# A Nanobody on a Strand-and-Loop Surface of a DNA Breaking-Rejoining Protein

A protein surface that is part strand and part loop sets a mixed chemical problem. Here the strands offer small greasy and hydroxyl-bearing side chains, the loops offer serine, threonine and a few charges, and a binder must satisfy both. The target is the DNA breaking-rejoining protein of *Segatella salivae*, possibly a single domain of it; the binder is a nanobody. Nothing here is measured: the structures are computed, and each change in binding reflects how a structure prediction model rates that variant's interface.

Target sequence: MNKYILQKSSTRPNGWVLTDRENGIVITFDEGLFNESQNVTPLEDVSHTPQELARIMREMGEWVARYHGAICFKDTFVFEFSEDESELHLVRTKPPRWRLVLNRGEFDNIKLATSLRKAAEFLTKKVR

Starting nanobody, the first reference: EVQLVESGGGLVQAGGSLRLSCVASGITVENAILAWYRQPPGNERDWVATIIKDWTRYADSVKGRFTVSRDNAKNTLYLQMNSLEPEDTATYYCWDLLSKIWGQGTLVTVSS

Co-folded model of the target and the binder:
């Protein structure tokens, strides 16, 4: 069972709530503004040292960015993995919204990264 | 505006059962992080239980006896209390983490 719960906010229309249920820490943030708008609330009287809290929040941020990056960042294009990491998604976060799904099962990470670097070079090279 | 209204408190014999309700307005219970607290006479509020989506957590003193649940269609949070003991006598409050709003409470008295 995943220790993280991600849900829409009950109080803010563009808000999100990320809970680490094992460490009892809740982060709220606005869609697209994870790094800029987060607020932290402990469940019940949970107490952590500043160092523990920093680690918990860093791990929470890494998880949400990896699997739900499309709701975390203001970039028009964002990458995220499916939870089982069998798929890499390229997401256009602004209208017209779409999602390109890449099945990773045929490639190791090095080969996939090499191909994506070549694609980026193809897209950014001028023709003529 | 967020409002939480508890009901279902009353006098019950030790070993008995009682179900508390908390009707919410201004929020959707399905998406809320909700908790039950209780305040015994002359004491501070103590945490009882929390519900987040399908995940629940309970204070040790109530594990196995109390069950928190919700009915999204009625926008209502429940606390089912079984095997009640005199030590469970308290005013019970529901609380919404995100809005920081408390209900007004419902008194439960457990007689021996």
């Amino acid at each position: 069972m995943n220790k993280y719960i991600l849900q829409k906010s009950s109080t803010r229309p563009n808000g999100w709530v990320l809970t680490d249920r094992e460490n009892g820490i809740v982060i709220t943030f606005d869609e697209g503004l994870f790094n800029e708008s987060q607020n932290v609330t402990p469940l019940e009287d949970v107490s952590h040292t500043p160092q523990e809290l920093a680690r918990i929040m860093r791990e929470m941020g890494e998880w949400v960015a990896r699997y739900h990056g499309a709701i975390c960042f203001k970039d028009t294009f964002v990458f995220e993995f499916s939870e089982d990491e069998s798929e890499l998604h390229l997401v256009r976060t602004k209208p017209p919204r779409w999602r390109l799904v890449l099945n990773r099962g045929e490639f190791d990470n090095i080969k996939l990264a090499t191909s994506l670097r070549k694609a980026a070079e193809f897209l950014t090279k001028k023709v003529r | 505006e967020v409002q939480l209204v508890e009901s279902g408190g009353g006098l019950v014999q030790a070993g008995g059962s009682l179900r508390l309700s908390c009707v919410a307005s201004g929020i959707t219970v399905e998406n809320a992080i909700l908790a039950w607290y209780r305040q015994p006479p002359g004491n501070e509020r103590d945490w009882v239980a929390t519900i987040i989506k399908d995940w629940t957590r309970y204070a040790d003193s109530v594990k196995g006896r109390f069950t928190v649940s919700r009915d999204n269609a009625k926008n209502t949070l429940y606390l089912q209390m079984n095997s009640l003991e005199p030590e469970d006598t308290a005013t019970y409050y529901c609380w919404d983490l995100l809005s920081k709003i408390w209900g007004q409470g419902t008194l439960v008295t457990v007689s021996s």

Residues are numbered sequentially along each chain shown, not by an antibody scheme. On the target, Ile5, Val17, Thr19, Val26, Thr28 and Thr41 lie in strands, while Ser9, Ser10, Thr11, Arg21, Leu43 and Glu44 lie in loops. Each variant below is built on the reference of the moment and compared with it.

1. With Leu98→Phe, in the binder's third binding loop, binding is predicted to weaken. In the reference, Leu98 packs against target Val17. Phe98 keeps that contact and adds target Thr28, while binder Trp47 gains target Asp45. The contacts therefore do not explain the loss; perhaps the bulkier aromatic ring fits less comfortably. The starting design remains the reference.

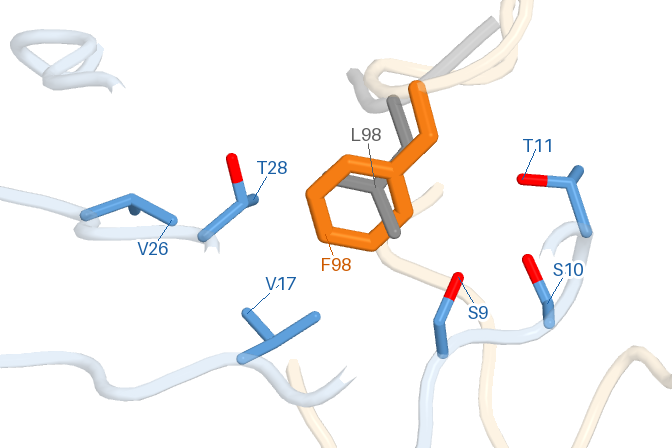
Close-up of Leu98→Phe, with the old side chain in gray, the new one in orange and target residues Ser9, Ser10, Thr11, Val17, Val26 and Thr28 in blue. In every panel, a dashed line is a polar contact in that particular model; the text counts only contacts that most of the models share.

2. Entry for the Lys53→Ser variant of this binder, changed in the second binding loop. Predicted verdict: improved binder. Lys53 lies against target Ile5 and Gln7; Ser53 touches both only lightly. Binder Ile52 also gives up Ile5, though Trp47 gains target Asp45. The gain comes despite thinner contact, possibly because a small, uncharged side chain sits more easily beside Ile5 than a long charged one. This variant becomes the reference.

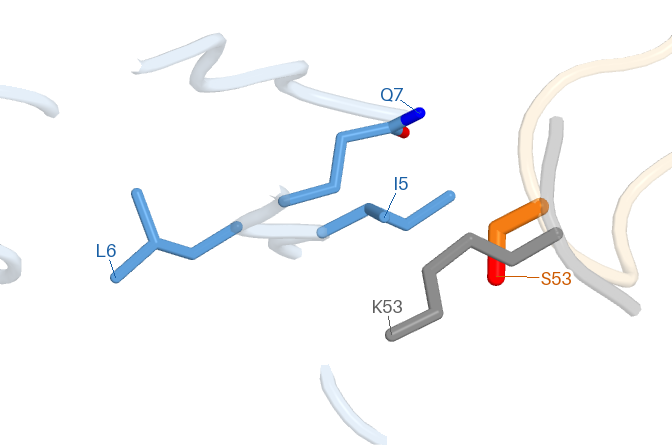
Close-up of Lys53→Ser, with target residues Ile5, Leu6 and Gln7.

3. All told, the Ser99→Asn variant, changed in the third loop, is predicted to bind the target more strongly. Ser99 makes slight contact with target Thr11, and Asn99 makes slight contact with Ser10 and Thr11. The clearer changes lie in the first loop: binder Ile27 packs on Thr11, Thr28 forms a backbone-to-backbone hydrogen bond with Ser10, and Asn31 reaches Lys8. Asparagine's polar amide plausibly suits this hydroxyl-rich patch. The variant is carried forward as the reference.

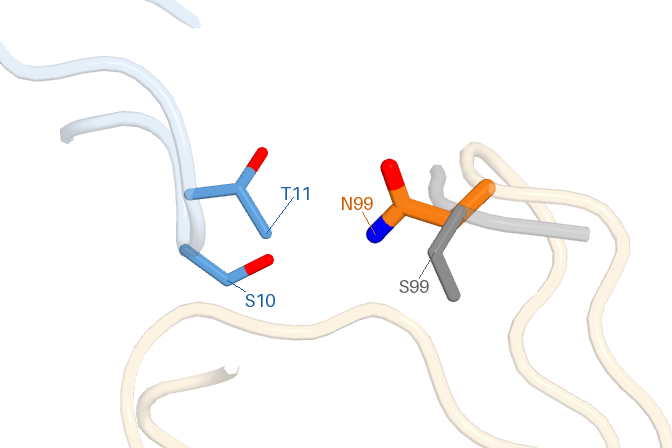
Close-up of Ser99→Asn, with target residues Ser10 and Thr11.

4. Entry type: variant. Change: Thr28→Val, Ala32→Val and Leu98→Thr together. Predicted verdict: strongly destabilizing for binding. In the reference, Thr28 has its backbone hydrogen bond to target Ser10, Ala32 lightly meets Gln7 and Ser10, and Leu98 packs on Val17 and Thr28 of the target. The model cannot place any of the three new side chains with assurance, so the contacts cannot say which replacement does the harm. The reference stands.

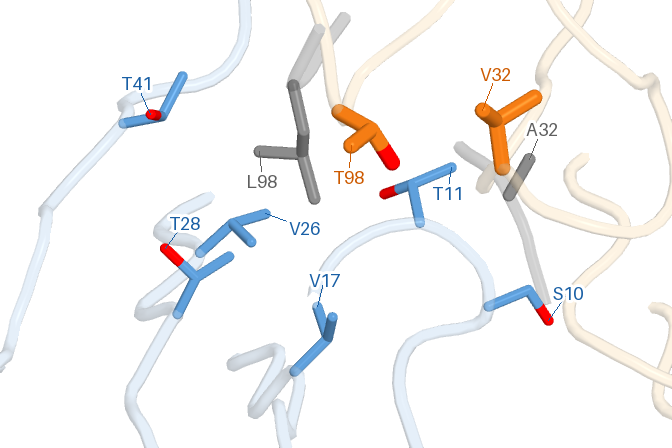
Close-up of Leu98→Thr and Ala32→Val, with target residues Ser10, Thr11, Val17, Val26, Thr28 and Thr41.

5. The thing to know about Asn99→Thr is that it is predicted to weaken the interaction with the target. Asn99 only grazes target Ser10 and Thr11, whereas Thr99 packs properly on Thr11. Elsewhere the binder loses contacts: Trp47 with Asp45, Thr50 with Glu44, and Leu98 with Val17. One likely reason is that threonine lacks the amide, so closer local packing is poor compensation. The reference keeps Asn99.

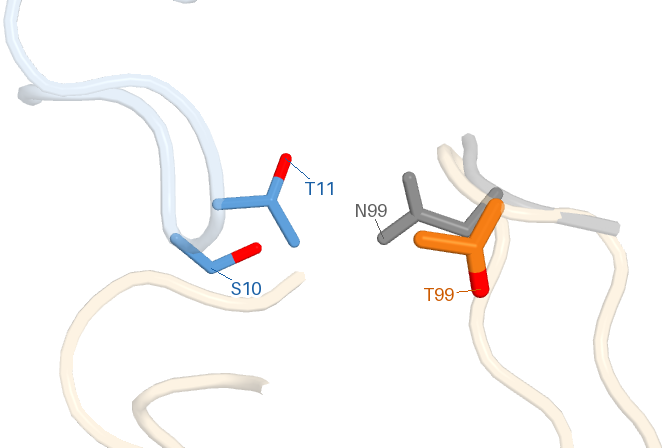
Close-up of Asn99→Thr, with target residues Ser10 and Thr11.

6. Bearing the Ser53→Phe substitution, the binder is predicted to bind the target less strongly. Both Ser53 and Phe53 touch target Ile5 and Gln7 only lightly, so the large ring finds no real packing partner. The backbone hydrogen bond between binder Thr28 and target Ser10 also disappears. Size is the probable difficulty, since the small serine is favored here over both lysine and phenylalanine. The reference is unchanged.

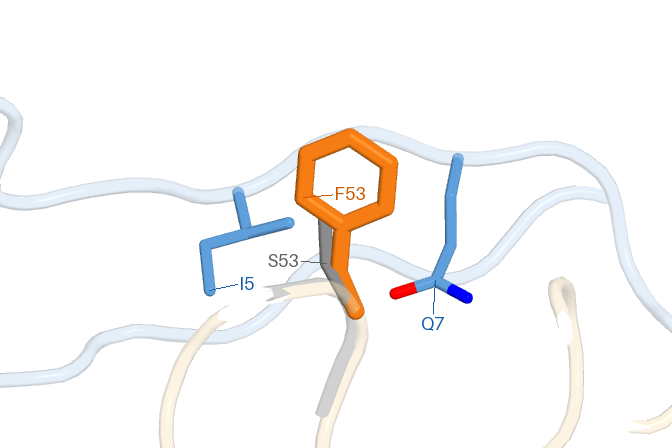
Close-up of Ser53→Phe, with target residues Ile5 and Gln7.

7. With Thr50→Ala, at the edge of the second loop, binding is predicted to weaken greatly. Thr50 packs on target Glu44 and hydrogen-bonds to it; Ala50 has no steady target contact. Binder Tyr37 moves onto Glu44 and Arg57 forms a salt bridge with Asp45, but Ile27 loses Thr11 and Thr28 loses its bond to Ser10. Alanine has no hydroxyl to offer the acidic Glu44, which may account for part of the loss. The reference stays in place.

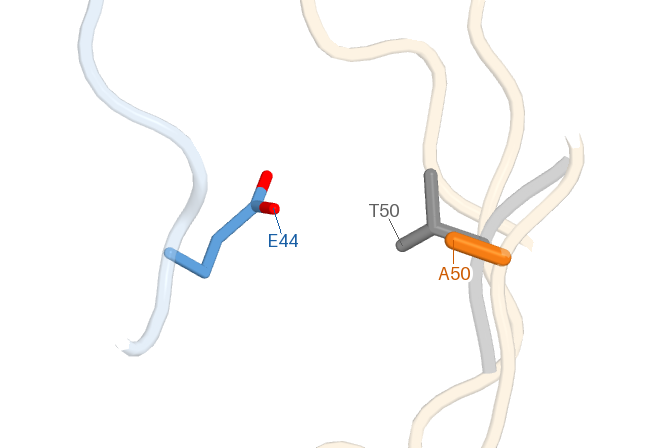
Close-up of Thr50→Ala, with target residue Glu44.

8. Entry for the Arg57→Gln variant of this binder. Predicted verdict: impaired binder. Arg57, in the second loop, packs on target Leu43, hydrogen-bonds to the backbone of Glu44 and forms a salt bridge with Glu44's side chain. Gln57 keeps no steady contact. Binder Tyr37 picks up a hydrogen bond to Glu44, and Ile52 regains Ile5, but Trp47 loses Asp45 and Thr50 loses its packing on Glu44. Glutamine is uncharged and cannot replace the salt bridge, a likely cause. Arg57 stays in the reference.

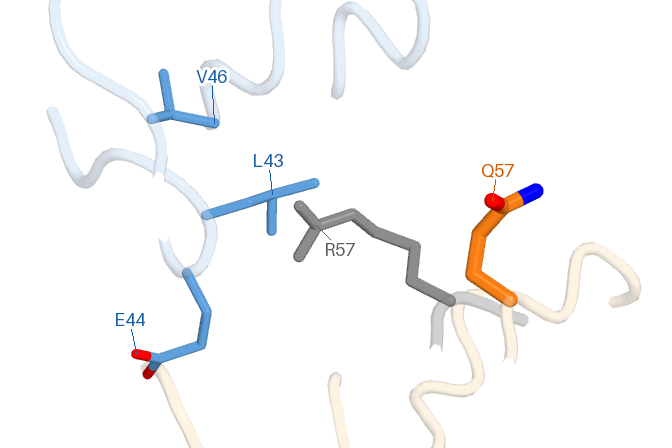
Close-up of Arg57→Gln, with target residues Leu43, Glu44 and Val46.

9. All told, the variant with Gly26→Arg, Glu30→Asn and Ala32→Gly, all in the first loop, is predicted to bind the target far more weakly. Gly26 grazes target Ser10 and Thr11, but Arg26 finds no steady contact. Positions 30 and 32 keep their light touches. Thr28 loses its backbone bond to Ser10, Asn31 loses Lys8, and Thr50 loses packing on Glu44. The loop's hold is evidently disturbed, but the three replacements cannot be separated. The reference remains.

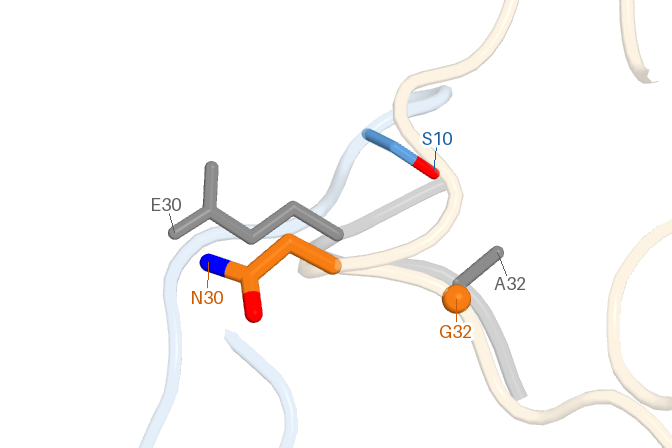
Close-up of Ala32→Gly and Glu30→Asn, with target residue Ser10.

10. Entry type: variant. Change: Thr50→Leu. Predicted verdict: strongly destabilizing for binding. The hydrogen bond and packing that Thr50 gives target Glu44 vanish, and Leu50 merely brushes Leu43. Binder Trp47 loses both Glu44 and Asp45, and Trp55 loses Leu43. Like alanine, leucine has no hydroxyl, and a greasy side chain is a doubtful partner for an acidic one. Thr50 is retained in the reference.

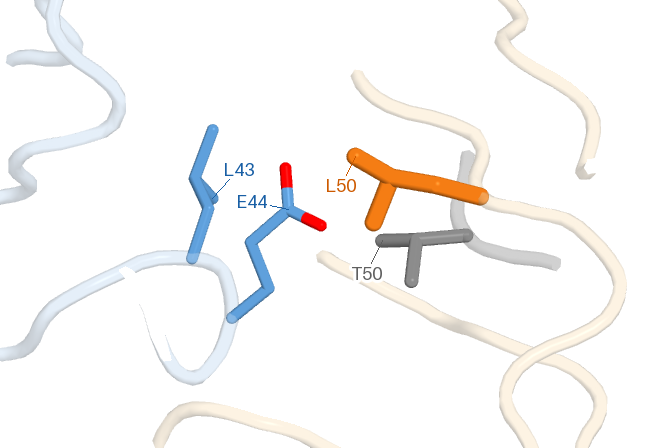
Close-up of Thr50→Leu, with target residues Leu43 and Glu44.

11. The thing to know about Leu97→Ser, in the third loop, is that it is predicted to weaken the interaction with the target greatly. Leu97 packs on target Thr41; Ser97 gives that up for a hydrogen bond to Glu44. Binder Tyr37 also comes onto Glu44 as Thr50 leaves it. The new polar contact does not make up for the loss, probably because serine is too small and polar to replace leucine's greasy surface. The reference keeps Leu97.

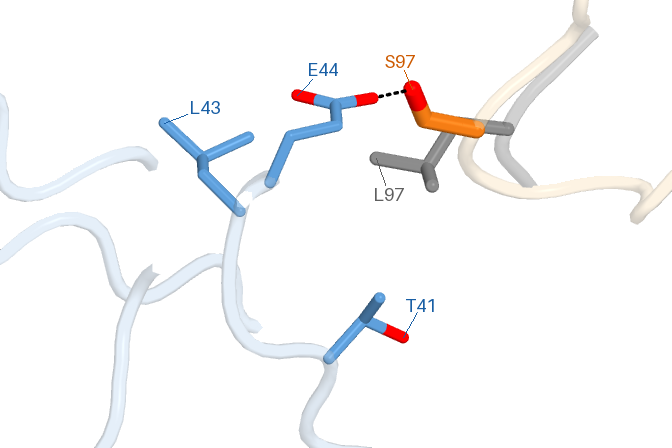
Close-up of Leu97→Ser, with target residues Thr41, Leu43 and Glu44.

12. Bearing the Gly26→Gln substitution, the binder is predicted to bind the target with essentially unchanged strength. Gly26 lightly touches target Ser10 and Thr11; Gln26 lightly touches Thr11 alone. No other contact shifts. The side chain probably matters little because it has so little to do with the target. With no gain to carry forward, the reference is unaltered.

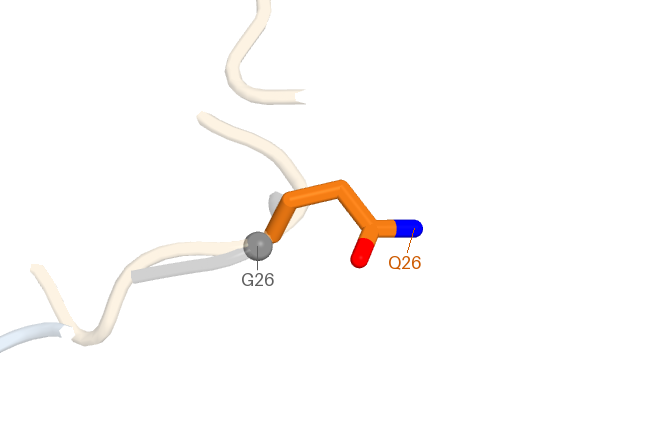
Close-up of Gly26→Gln, where no target residue is close enough to be drawn.

13. With Trp55→Glu, in the second loop, binding is predicted to weaken. Trp55 spans target Ile5, Arg21 and Leu43. Glu55 keeps only Arg21, now through a salt bridge as well as packing. Binder Arg57 turns to Arg21's backbone and Asp45, and Asn99 hydrogen-bonds to Thr11, but Thr28 and Asn31 lose their backbone bonds to Ser10 and Gln7. The matched charge seems not to repay the loss of a broad aromatic surface. Trp55 stays in the reference.

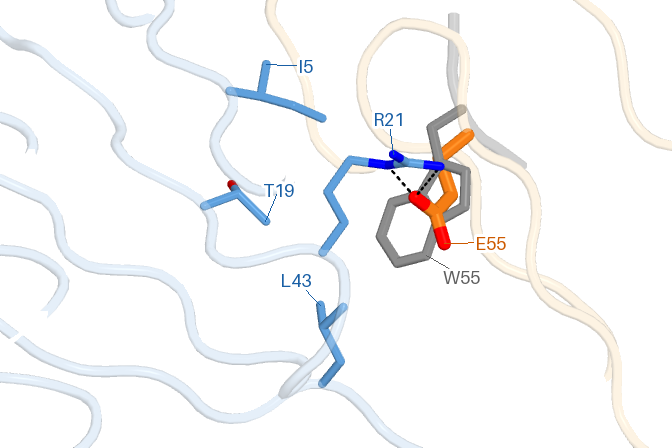
Close-up of Trp55→Glu, with target residues Ile5, Thr19, Arg21 and Leu43.

14. Entry for the Ile33→Ser variant of this binder. Predicted verdict: badly impaired binder. Ile33, in the first loop, packs on target Val26, whereas Ser33 only grazes Gln7. Trp55 gains Thr19 and Asn99 gains a hydrogen bond to Thr11, yet Asn31, Trp47 and Thr50 lose Lys8, Asp45 and Glu44 respectively. A small polar side chain is likely a poor match for greasy Val26. The reference retains Ile33.

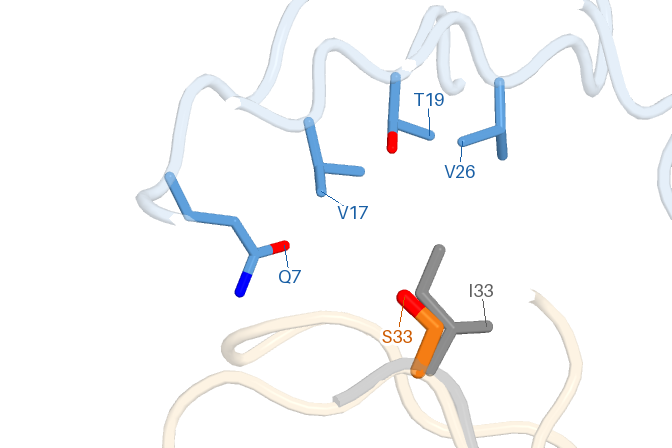
Close-up of Ile33→Ser, with target residues Gln7, Val17, Thr19 and Val26.

15. All told, the variant combining Thr28→His, Ser53→Leu and Trp55→Gln is predicted to bind the target far more weakly. It replaces the residue whose backbone bonds to target Ser10, the small serine near Ile5 and Gln7, and the tryptophan packed on Ile5, Arg21 and Leu43. None of the new side chains is placed reliably, so the contacts cannot apportion the damage. The reference persists.

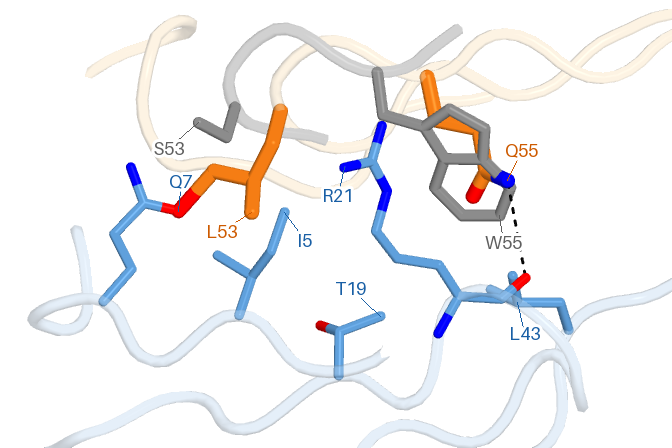
Close-up of Trp55→Gln and Ser53→Leu, with target residues Ile5, Gln7, Thr19, Arg21 and Leu43.

16. Entry type: variant. Change: Ala32→Arg. Predicted verdict: strongly destabilizing for binding. Ala32 makes light contact with target Gln7 and Ser10; Arg32 forms a hydrogen bond with Ser10. Leu98 also gains Thr41. Against this, Ile27 loses Thr11, Thr28 loses its backbone bond to Ser10, and Asn31 loses Lys8. A long charged side chain in place of a tiny one probably disturbs its neighbors in the loop. Ala32 remains in the reference.

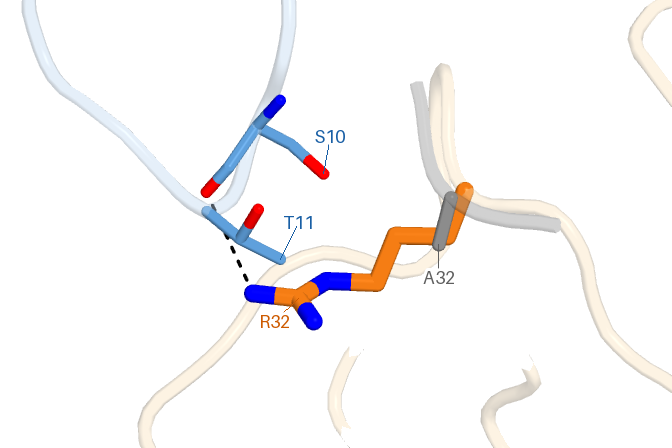
Close-up of Ala32→Arg, with target residues Ser10 and Thr11.

17. The thing to know about Thr28→Ile, Ala35→Lys and Arg57→Lys, made together, is that they are predicted to strengthen the interaction with the target. Ile28 keeps the backbone bond to target Ser10 and adds packing on it. Lys35 hydrogen-bonds to Leu43's backbone, where Ala35 only grazed Glu44. Lys57 preserves the salt bridge with Glu44 but not arginine's other contacts. Asn31 gains Ser9 and Ile52 gains Ile5, while Trp47 loses Glu44 and Asp45 and Thr50 loses its hydrogen bond. The added contacts plausibly outweigh those losses, though no single replacement can be credited. This variant becomes the reference.

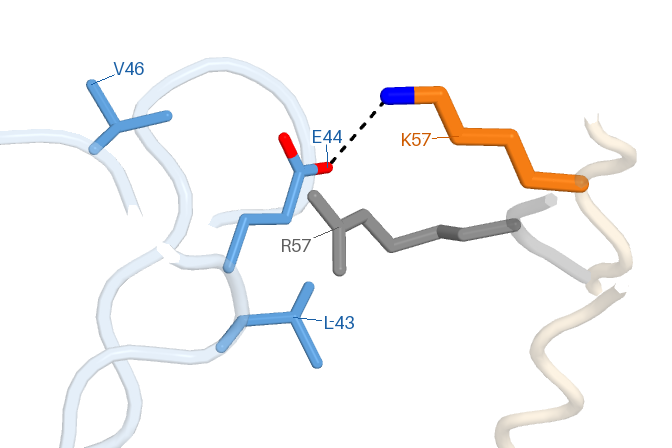
Close-up of Arg57→Lys, with target residues Leu43, Glu44 and Val46.

The best design overall is this last variant, predicted to bind far more strongly than the starting nanobody. It carries Thr28→Ile, Ala35→Lys, Lys53→Ser, Arg57→Lys and Ser99→Asn.

Final nanobody: EVQLVESGGGLVQAGGSLRLSCVASGIIVENAILKWYRQPPGNERDWVATIISDWTKYADSVKGRFTVSRDNAKNTLYLQMNSLEPEDTATYYCWDLLNKIWGQGTLVTVSS

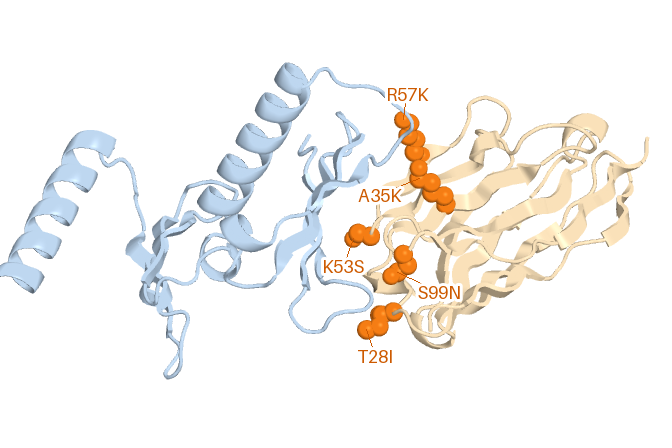
The whole final complex, with the target in pale blue, the binder in pale orange and the side chains that differ from the start as orange spheres.

What this target wants, so far as the predictions show, is a greasy center with polar and charged contacts around it. They favor isoleucine at binder position 33 against Val26, and leucine at 97 and 98 against the strand residues Val17, Thr28 and Thr41. Serine at 33 or 97 is strongly disfavored, and even phenylalanine at 98 is a step down. Position 55 calls for the broad surface of tryptophan; a salt bridge from glutamate does not replace it.

Around that center, position 57 favors a positive charge facing Glu44: glutamine alone weakens binding, while lysine is accepted within an improved combination. Position 50 favors threonine over alanine or leucine, although its hydrogen bond to Glu44 is absent from the final complex. Position 53 favors small serine, position 99 favors asparagine over serine or threonine, and position 32 is best left as alanine, with arginine clearly unfavorable. Position 26 tolerates glutamine. Isoleucine at 28 and lysine at 35 look promising, but they are seen only together, so their separate worth remains open.

The predictions advise against bulk at 53, polar replacements in the greasy center, and judging a variant by one new contact: several gain a hydrogen bond or salt bridge and are still predicted to bind more weakly.